Mutational analysis of a minibinder against an SCP-2 sterol transfer family protein

The binder covers a largely helical surface of its target, an SCP-2 sterol transfer family protein from Actinomycetes, where aromatic and aliphatic side chains lie among positively charged arginines. Every structure and outcome described here is a prediction, and none rests on a binding experiment.

Target sequence: MRSFTPEWAQAARAAVDAGPTRDGKLPSYWNWIDRARAGYTAVWALGVRESGVYLVLTWKDGTCAAAELTSDPSAADYVLVASQATWDELRAGADPGRVVMYRQLRLERGDVLTFFRVIYFFIESLATLSRLET

Starting binder, 94 residues: DRDEYEDILYKALSDIFGGDPKKIDAVEKSFKKLIKKWKKGDKKKKEIVLDAIALVLQIAKSRNKEIYERLLKIAKENFSPEDFKKLLEKVEGN

Predicted starting complex, target first:
């Protein structure tokens, strides 16, 4: 399944909504994610720098209600951008936490405090997206 | 273009998340800078920056017990007992 296609966006919505396979972490980690996700309402735009294409994920009350592709992320609460090479590295198994924290996928627009309050929820969603790019 | 406290917060969190034990001093420095921003802020700014301080403690608690304990000691030394209690309530999600 090729990333940043309509088919991939539809699969992405369903996968992040279902949530990650809960393996390899302590229960407290998943409890944090559950608390962060409960009632969560926001819009994420995740983009490719070179193409200017964004996956827009809409969260409503803790569910991923929609996923769309756009060249205009202006409606998003958080806009994160990475190079195509970074997206390729994520597909190849790069650590999503490091990719976010070292600004390879960089928060270009959006409130830093509220974004990092849900950071583990975001990282696990990113990991889920990365596994779909096979 | 970001507010100064956001840059400090982003750096503190990145250093904690990276897990390098040699970064403990850098994390403490960033944490102290946030406390200074809190002390100098007006009422609205103090609330926002206190939330940032609480988040640094939350992430440290989840990632590195040694960093968490050191930051908690710094907070106890720099906040009144009343403000420290308020901070801990935010760390616990109250």
């Amino acid at each position: 399944m090729r990333s940043f296609t309509p088919e991939w966006a539809q699969a992405a919505r369903a996968a992040v909504d279902a949530g990650p396979t809960r393996d390899g972490k302590l229960p407290s980690y998943w409890n944090w994610i559950d608390r962060a996700r409960a009632g969560y309402t926001a819009v994420w735009a995740l983009g490719v720098r070179e193409s200017g294409v964004y996956l827009v994920l809409t969260w409503k009350d803790g569910t991923c209600a929609a996923a769309e592709l756009t060249s205009d992320p202006s409606a998003a609460d958080y806009v994160l951008v990475a190079s195509q090479a970074t997206w390729d590295e994520l597909r190849a198994g790069a650590d999503p936490g490091r990719v976010v924290m070292y600004r390879q996928l960089r928060l270009e627009r959006g409130d830093v405090l509220t974004f990092f309050r849900v950071i583990y929820f975001f990282i696990e969603s990113l990991a889920t997206l990365s596994r779909l790019e096979t | 273009d970001r507010d100064e406290y956001e840059d400090i917060l982003y750096k503190a969190l990145s250093d904690i998340f990276g897990g390098d034990p040699k970064k403990i001093d850098a994390v403490e420095k960033s944490f102290k800078k946030l406390i200074k921003k809190w002390k100098k802020g007006d009422k609205k700014k103090k609330e926002i920056v206190l939330d940032a301080i609480a988040l640094v403690l939350q992430i440290a608690k989840s990632r590195n017990k040694e960093i968490y304990e050191r930051l908690l000691k710094i907070a106890k030394e720099n906040f009144s007992p009343e403000d420290f209690k308020k901070l801990l309530e935010k760390v616990e999600g109250n």

The binder engages through its first and third helices. On the first, Leu9, Tyr10 and Leu13 cover the target's Val112, Leu113 and Phe116, while Phe17 lies against its Gly97, Met101, Tyr120 and Ile123. On the third, Asp51 and Leu55 meet the target's Arg117, and Gln58, Ile59 and Ser62 face the region of its Trp32 and Tyr120. Each round mutates the best design so far, called the incumbent.

Round 1. Tyr10Glu/Asp51Glu raises predicted affinity. On the first helix, Glu10 gives up the tyrosine's contact with target Val112 but keeps Phe116 and forms a salt bridge with Arg103. On the third, the longer Glu51 preserves the bridge to target Arg117 and reaches Leu113. Either gain could outweigh the lost hydrogen bond from binder Arg2 to target Gly110, and both mutations are carried forward.

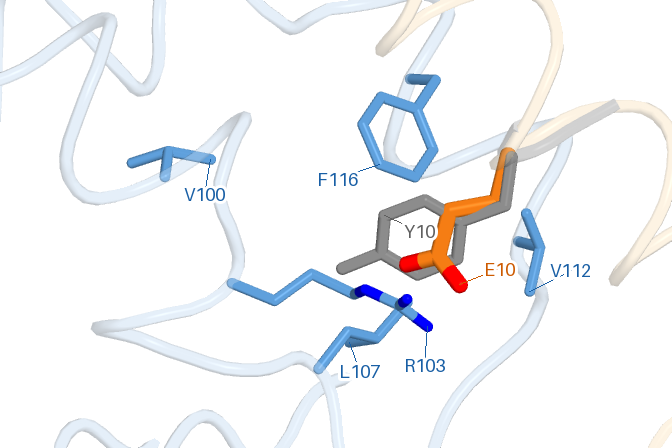
Tyr10Glu, with the old side chain in gray, the new in orange, and target residues including Arg103, Val112 and Phe116 in blue. Throughout, dashed lines are the polar contacts of just the one model drawn; the text counts only contacts that most of the models share.

Round 2. Glu6Ile/Leu55Tyr is far less likely to bind, by the model. In the incumbent, Glu6 hydrogen-bonds to the backbone of target Val112, and Leu55 rests on target Leu113, Phe116 and Arg117. Isoleucine cannot make that bond and tyrosine may be too bulky, but the variant cannot be placed reliably, so both explanations are conjecture.

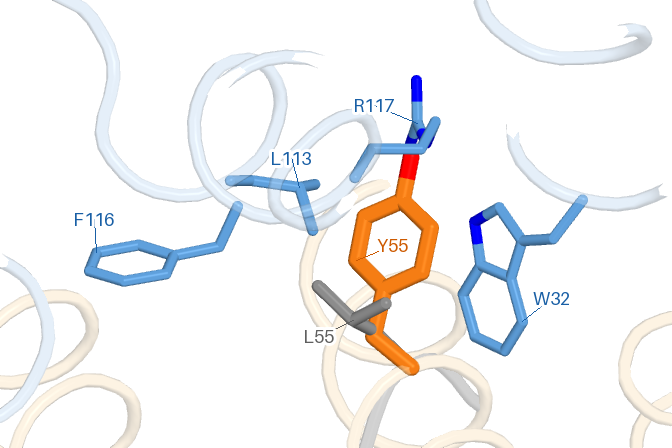
Leu55Tyr overlaid on the incumbent's pose, near target Trp32, Leu113, Phe116 and Arg117.

Round 3. With Glu6Phe/Ile59Leu, predicted binding is much weaker. The hydrogen-bonding group of Glu6 is again removed, while leucine shifts the branch point of a side chain fitted against target Trp32 and Tyr120. No trustworthy bound arrangement emerges to show which change matters more.

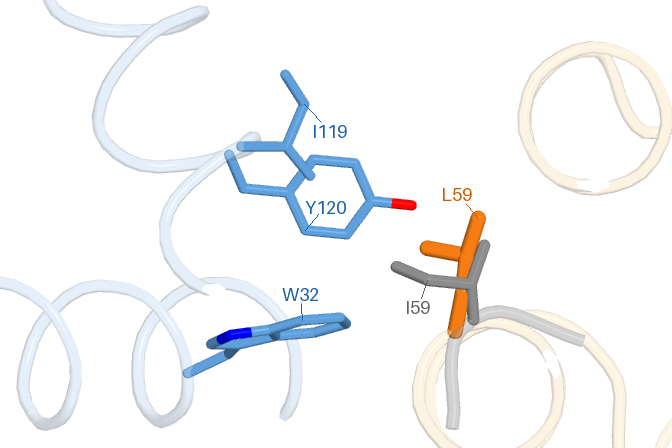
Ile59Leu beside target Trp32, Ile119 and Tyr120.

Round 4. Glu51Trp/Ile59Val makes predicted affinity fall steeply. Trp51 still lies against target Leu113 and Arg117 but cannot form the salt bridge. The shorter Val59 leaves target Trp32 and only grazes Tyr120. Lost charge pairing and looser packing probably both contribute.

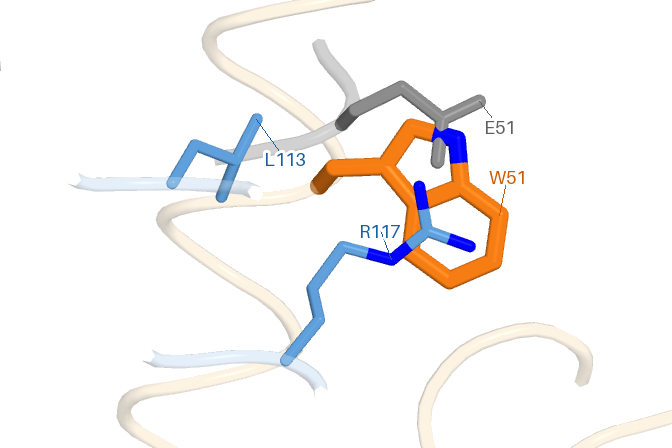
Glu51Trp with target Leu113 and Arg117.

Round 5. Ile48Val/Arg63Phe is expected to hurt greatly. Both positions lie at the interface margin on the third helix. Val48, like isoleucine, merely brushes target Leu113, whereas Phe63 settles onto target Tyr120, which arginine scarcely reached. The added ring may disturb neighbouring packing, since binder Phe17 loses target Ile123 and binder Gln58 loses target Trp32.

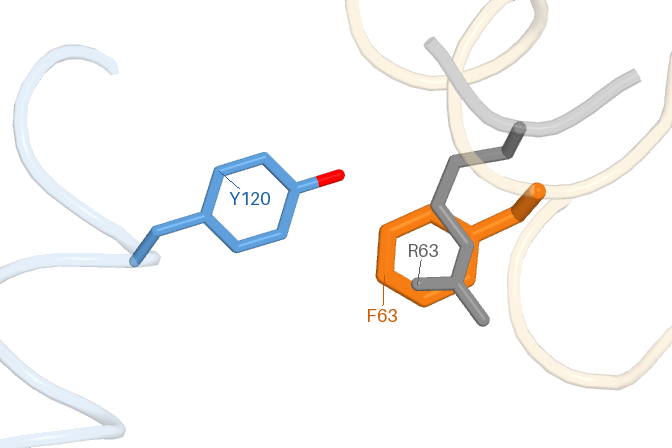
Arg63Phe next to target Tyr120.

Round 6. Arg2Asn/Glu10Gln is expected to be a weaker binder. Arg2, in the binder's opening loop, bonds to the backbone of target Leu107 and leans on Val112; asparagine holds neither. Gln10 touches target Val112 but reduces the Arg103 salt bridge to a hydrogen bond, and binder Glu6 loses its backbone bond. Poorer polar anchoring is a plausible cause.

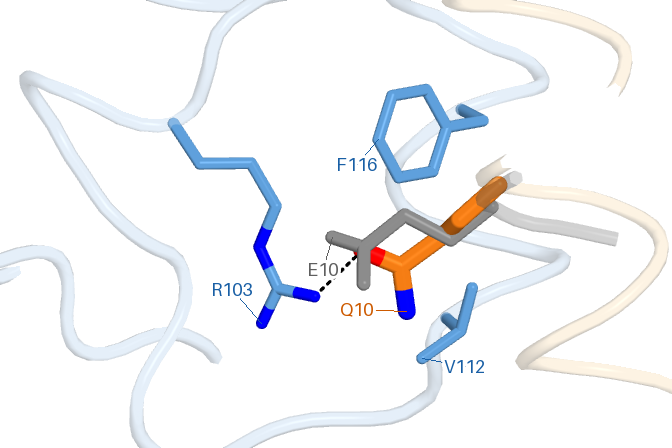
Glu10Gln among target Arg103, Val112 and Phe116.

Round 7. For Glu10Tyr/Phe17Tyr, predicted affinity falls sharply. The restored Tyr10 contacts target Arg103 and Phe116 without a salt bridge. Tyr17 keeps the phenylalanine's contacts and adds target Arg98, while binder Ser14 gains target Tyr102. The missing charge pair is the most visible liability, although the mutations are not separated here.

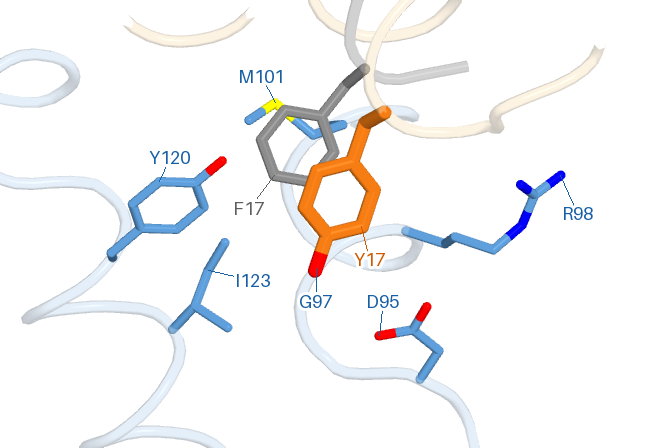
Phe17Tyr with target Gly97, Arg98, Met101, Tyr120 and Ile123.

Round 8. Phe17Leu/Leu55Met leaves predicted binding far weaker. Leucine removes the ring spanning target Gly97, Met101, Tyr120 and Ile123, and methionine puts a more flexible chain where Leu55 met target Phe116 and its neighbours. The variant's placement is too uncertain to assign new contacts, but hydrophobicity alone appears insufficient at one or both positions.

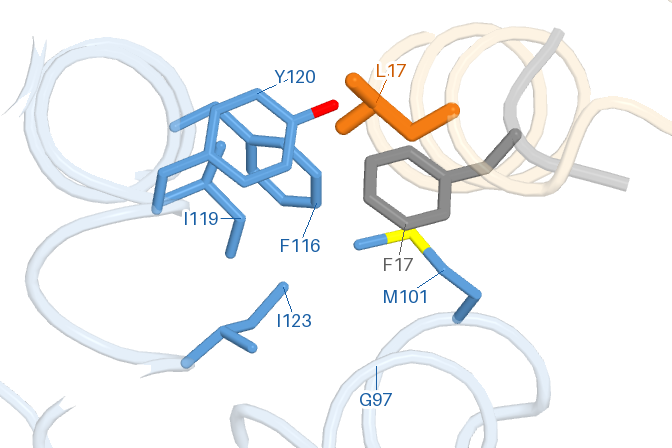
Phe17Leu near target Gly97, Met101, Phe116, Tyr120 and Ile123.

Round 9. Ile59Thr/Ser62Val is, by the model, much less likely to bind. Small, polar Thr59 hardly reaches target Trp32 and Tyr120. Val62 contacts those rings and target Tyr29 but lacks the serine's hydrogen bond to Tyr120, and binder Glu6 loses its bond to target Val112. The new packing apparently cannot repay these losses.

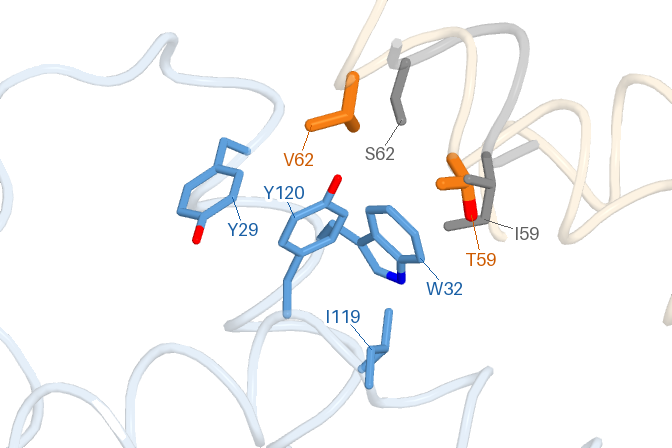
Ser62Val and Ile59Thr facing target Tyr29, Trp32 and Tyr120.

Round 10. Arg2Val/Ser62Glu brings a large fall in predicted affinity. Val2 lets go of target Leu107 and Val112, and binder Glu6 loses its backbone bond, as it did alongside Asn2. Glu62 lies against target Tyr29, Trp32 and Tyr120 without the serine's hydrogen bond, probably a poor setting for a carboxylate.

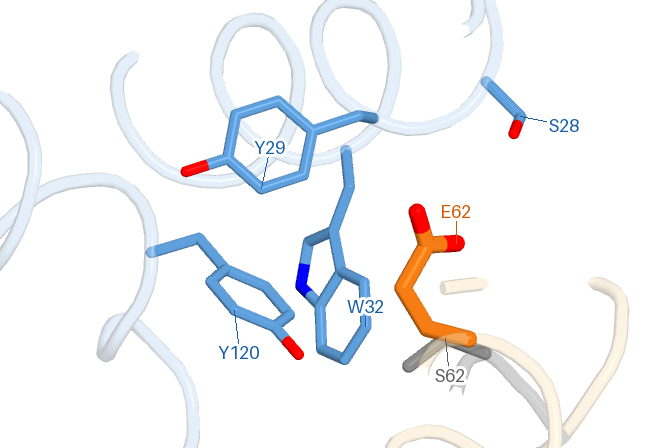
Ser62Glu among target Ser28, Tyr29, Trp32 and Tyr120.

Round 11. Glu10Leu/Ile59Lys is expected to be a far weaker binder. Leu10 contacts target Val112 and Phe116 but abandons Arg103. Lys59 still reaches target Trp32 and Tyr120, perhaps at the cost of partly burying a charge. Binder Glu6 and Ser62 also lose their hydrogen bonds, and Leu9 parts from target Leu113.

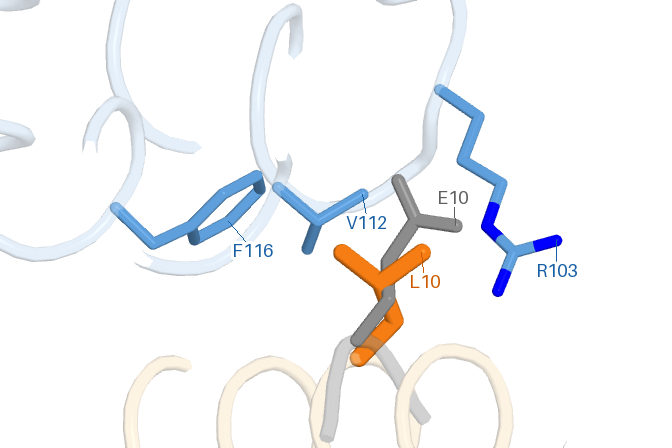
Glu10Leu beside target Arg103, Val112 and Phe116.

Round 12. Gln58Phe/Ser62Arg leaves predicted affinity about the same. Phe58 takes over the glutamine's contact with target Trp32, while Arg62 forfeits the bond to target Tyr120 and finds no lasting partner. Compensation may come from binder Phe17 reaching target Arg98 and the backbone of binder Asn94 bonding to target Arg35. The incumbent from round 1 stays.

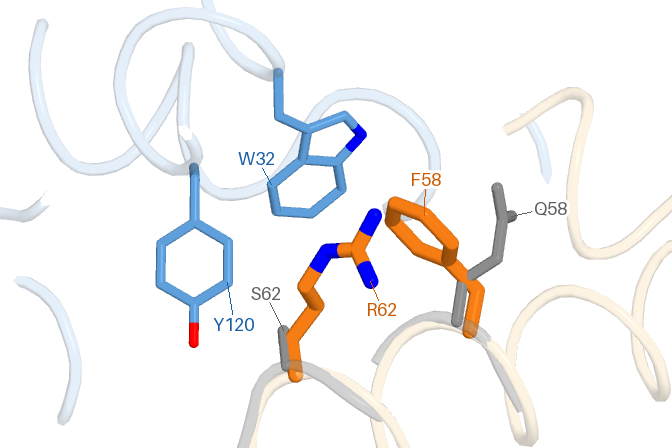
Ser62Arg and Gln58Phe with target Trp32 and Tyr120.

Round 13. With Ser14Thr/Arg63Trp, predicted binding weakens greatly. On the first helix, Thr14 touches target Met101 and Tyr102 but loses the serine's bond to the Met101 backbone. Trp63 rests on target Tyr29 rather than skimming Tyr120, whose bond to binder Ser62 disappears. Added bulk seems a poor exchange for these hydrogen bonds.

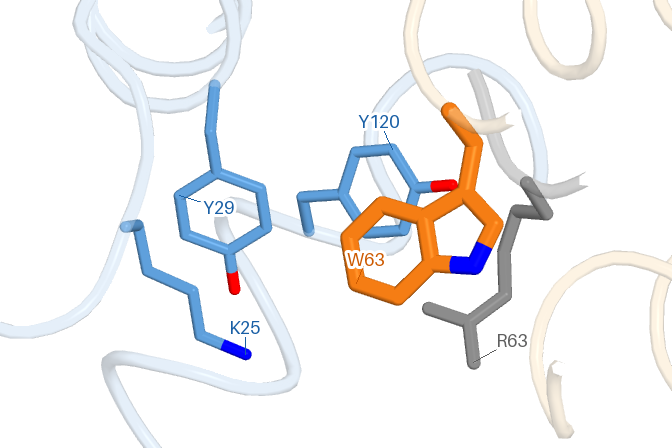
Arg63Trp near target Lys25, Tyr29 and Tyr120.

Round 14. Phe17Tyr/Gln58Lys gives stronger predicted binding and becomes the incumbent. Tyr17 keeps target Gly97 and Met101 and exchanges Tyr120 and Ile123 for Arg98, a polar neighbour that may suit its hydroxyl. Lys58 stays on target Trp32, where a cation could interact favorably with the ring, although it nears the like-charged Arg35. Since Tyr17 also appears in round 7, the accompanying mutation seems to matter, and neither can be credited alone.

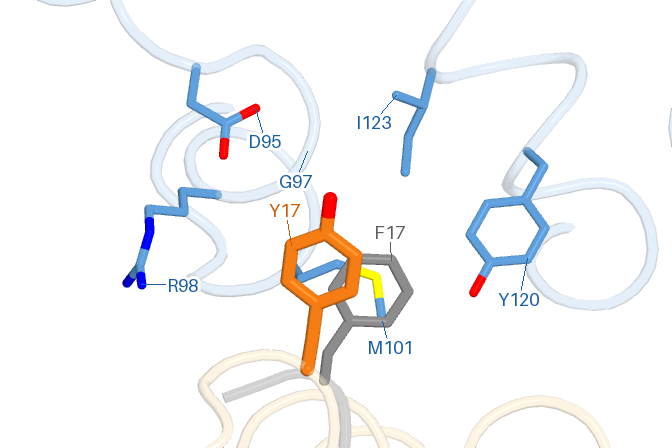
Phe17Tyr beside target Asp95, Gly97, Arg98 and Met101.

Round 15. Glu6Leu/Glu10Asp is expected to hurt severely. Leu6 keeps touching target Val112 and removes a like charge near Asp111, but sacrifices the backbone bond. The shorter Asp10 retains the bridge to target Arg103 yet loses Phe116. Binder Arg2 also releases target Leu107 and Val112, and binder Leu9 releases target Leu113, suggesting that this whole end loosens.

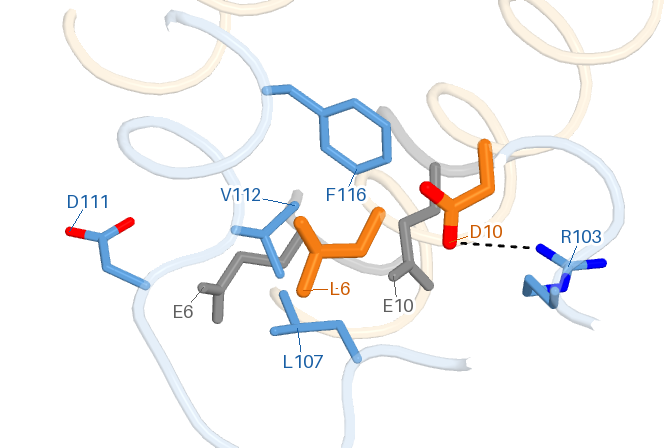
Glu10Asp and Glu6Leu with target Arg103, Asp111, Val112 and Phe116.

Round 16. Ile59Val/Ser62Phe lowers predicted affinity. Val59 retains only glancing contact with target Trp32 and Tyr120. Phe62 trades the hydrogen bond to Tyr120 for contact with target Ser28, Tyr29 and Trp32, so a weaker hold on Tyr120 may be responsible.

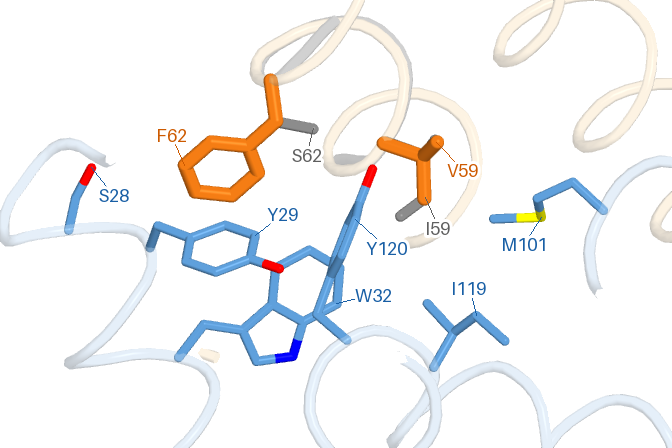
Ser62Phe and Ile59Val among target Ser28, Tyr29, Trp32 and Tyr120.

Round 17. Glu47Asp/Ile59Val is less likely to bind, according to the model. Position 47, on the third helix, has no persistent target contact with either side chain, whereas Val59 keeps target Trp32 but loses Tyr120. The shortened side chain at 59 is the likelier cause, though aspartate could also destabilize the helix.

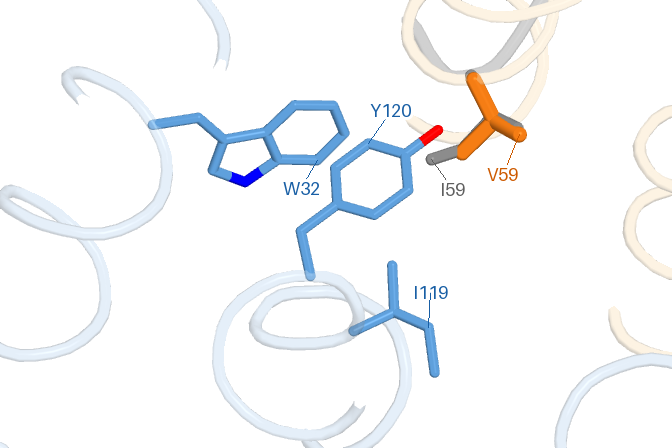
Ile59Val next to target Trp32, Ile119 and Tyr120.

The best design is that of round 14, carrying Tyr10Glu/Phe17Tyr/Asp51Glu/Gln58Lys. Its interface is confidently modelled, and its predicted binding is far stronger than that of the starting design.

Final sequence: DRDEYEDILEKALSDIYGGDPKKIDAVEKSFKKLIKKWKKGDKKKKEIVLEAIALVLKIAKSRNKEIYERLLKIAKENFSPEDFKKLLEKVEGN

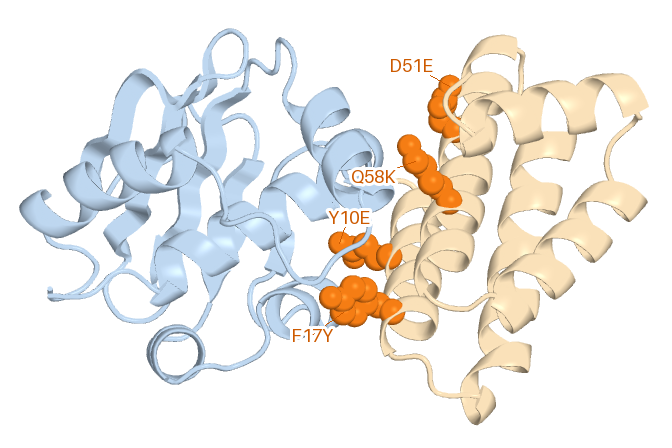
The final complex, with the target in pale blue, the binder in pale orange and side chains that differ from the start as orange spheres.

The predictions favor a binder with a closely fitted hydrophobic centre and acidic partners for target Arg103 and Arg117. Binder Leu9, Leu13 and Leu55 cover the target's Val112, Leu113 and Phe116, while glutamates at 10 and 51 offer both the charge for salt bridges and the length to reach that patch. Binder position 59 appears to want isoleucine against target Trp32 and Tyr120: every variant replacing it fares worse, though always with a second mutation present. Tyrosine at 17 and lysine at 58 are favored as a pair.

Around this centre, the predictions favor keeping the hydrogen bonds from binder Arg2, Glu6 and Ser14 to the target backbone, and from Ser62 to target Tyr120, although round 12 suggests that the last can be compensated. The changes to avoid, on this paired evidence, are neutralizing or shortening the bridging glutamates, placing hydrophobic residues at 6 or aromatic rings at 63, and reshaping the side chains at 55 and 59, even conservatively.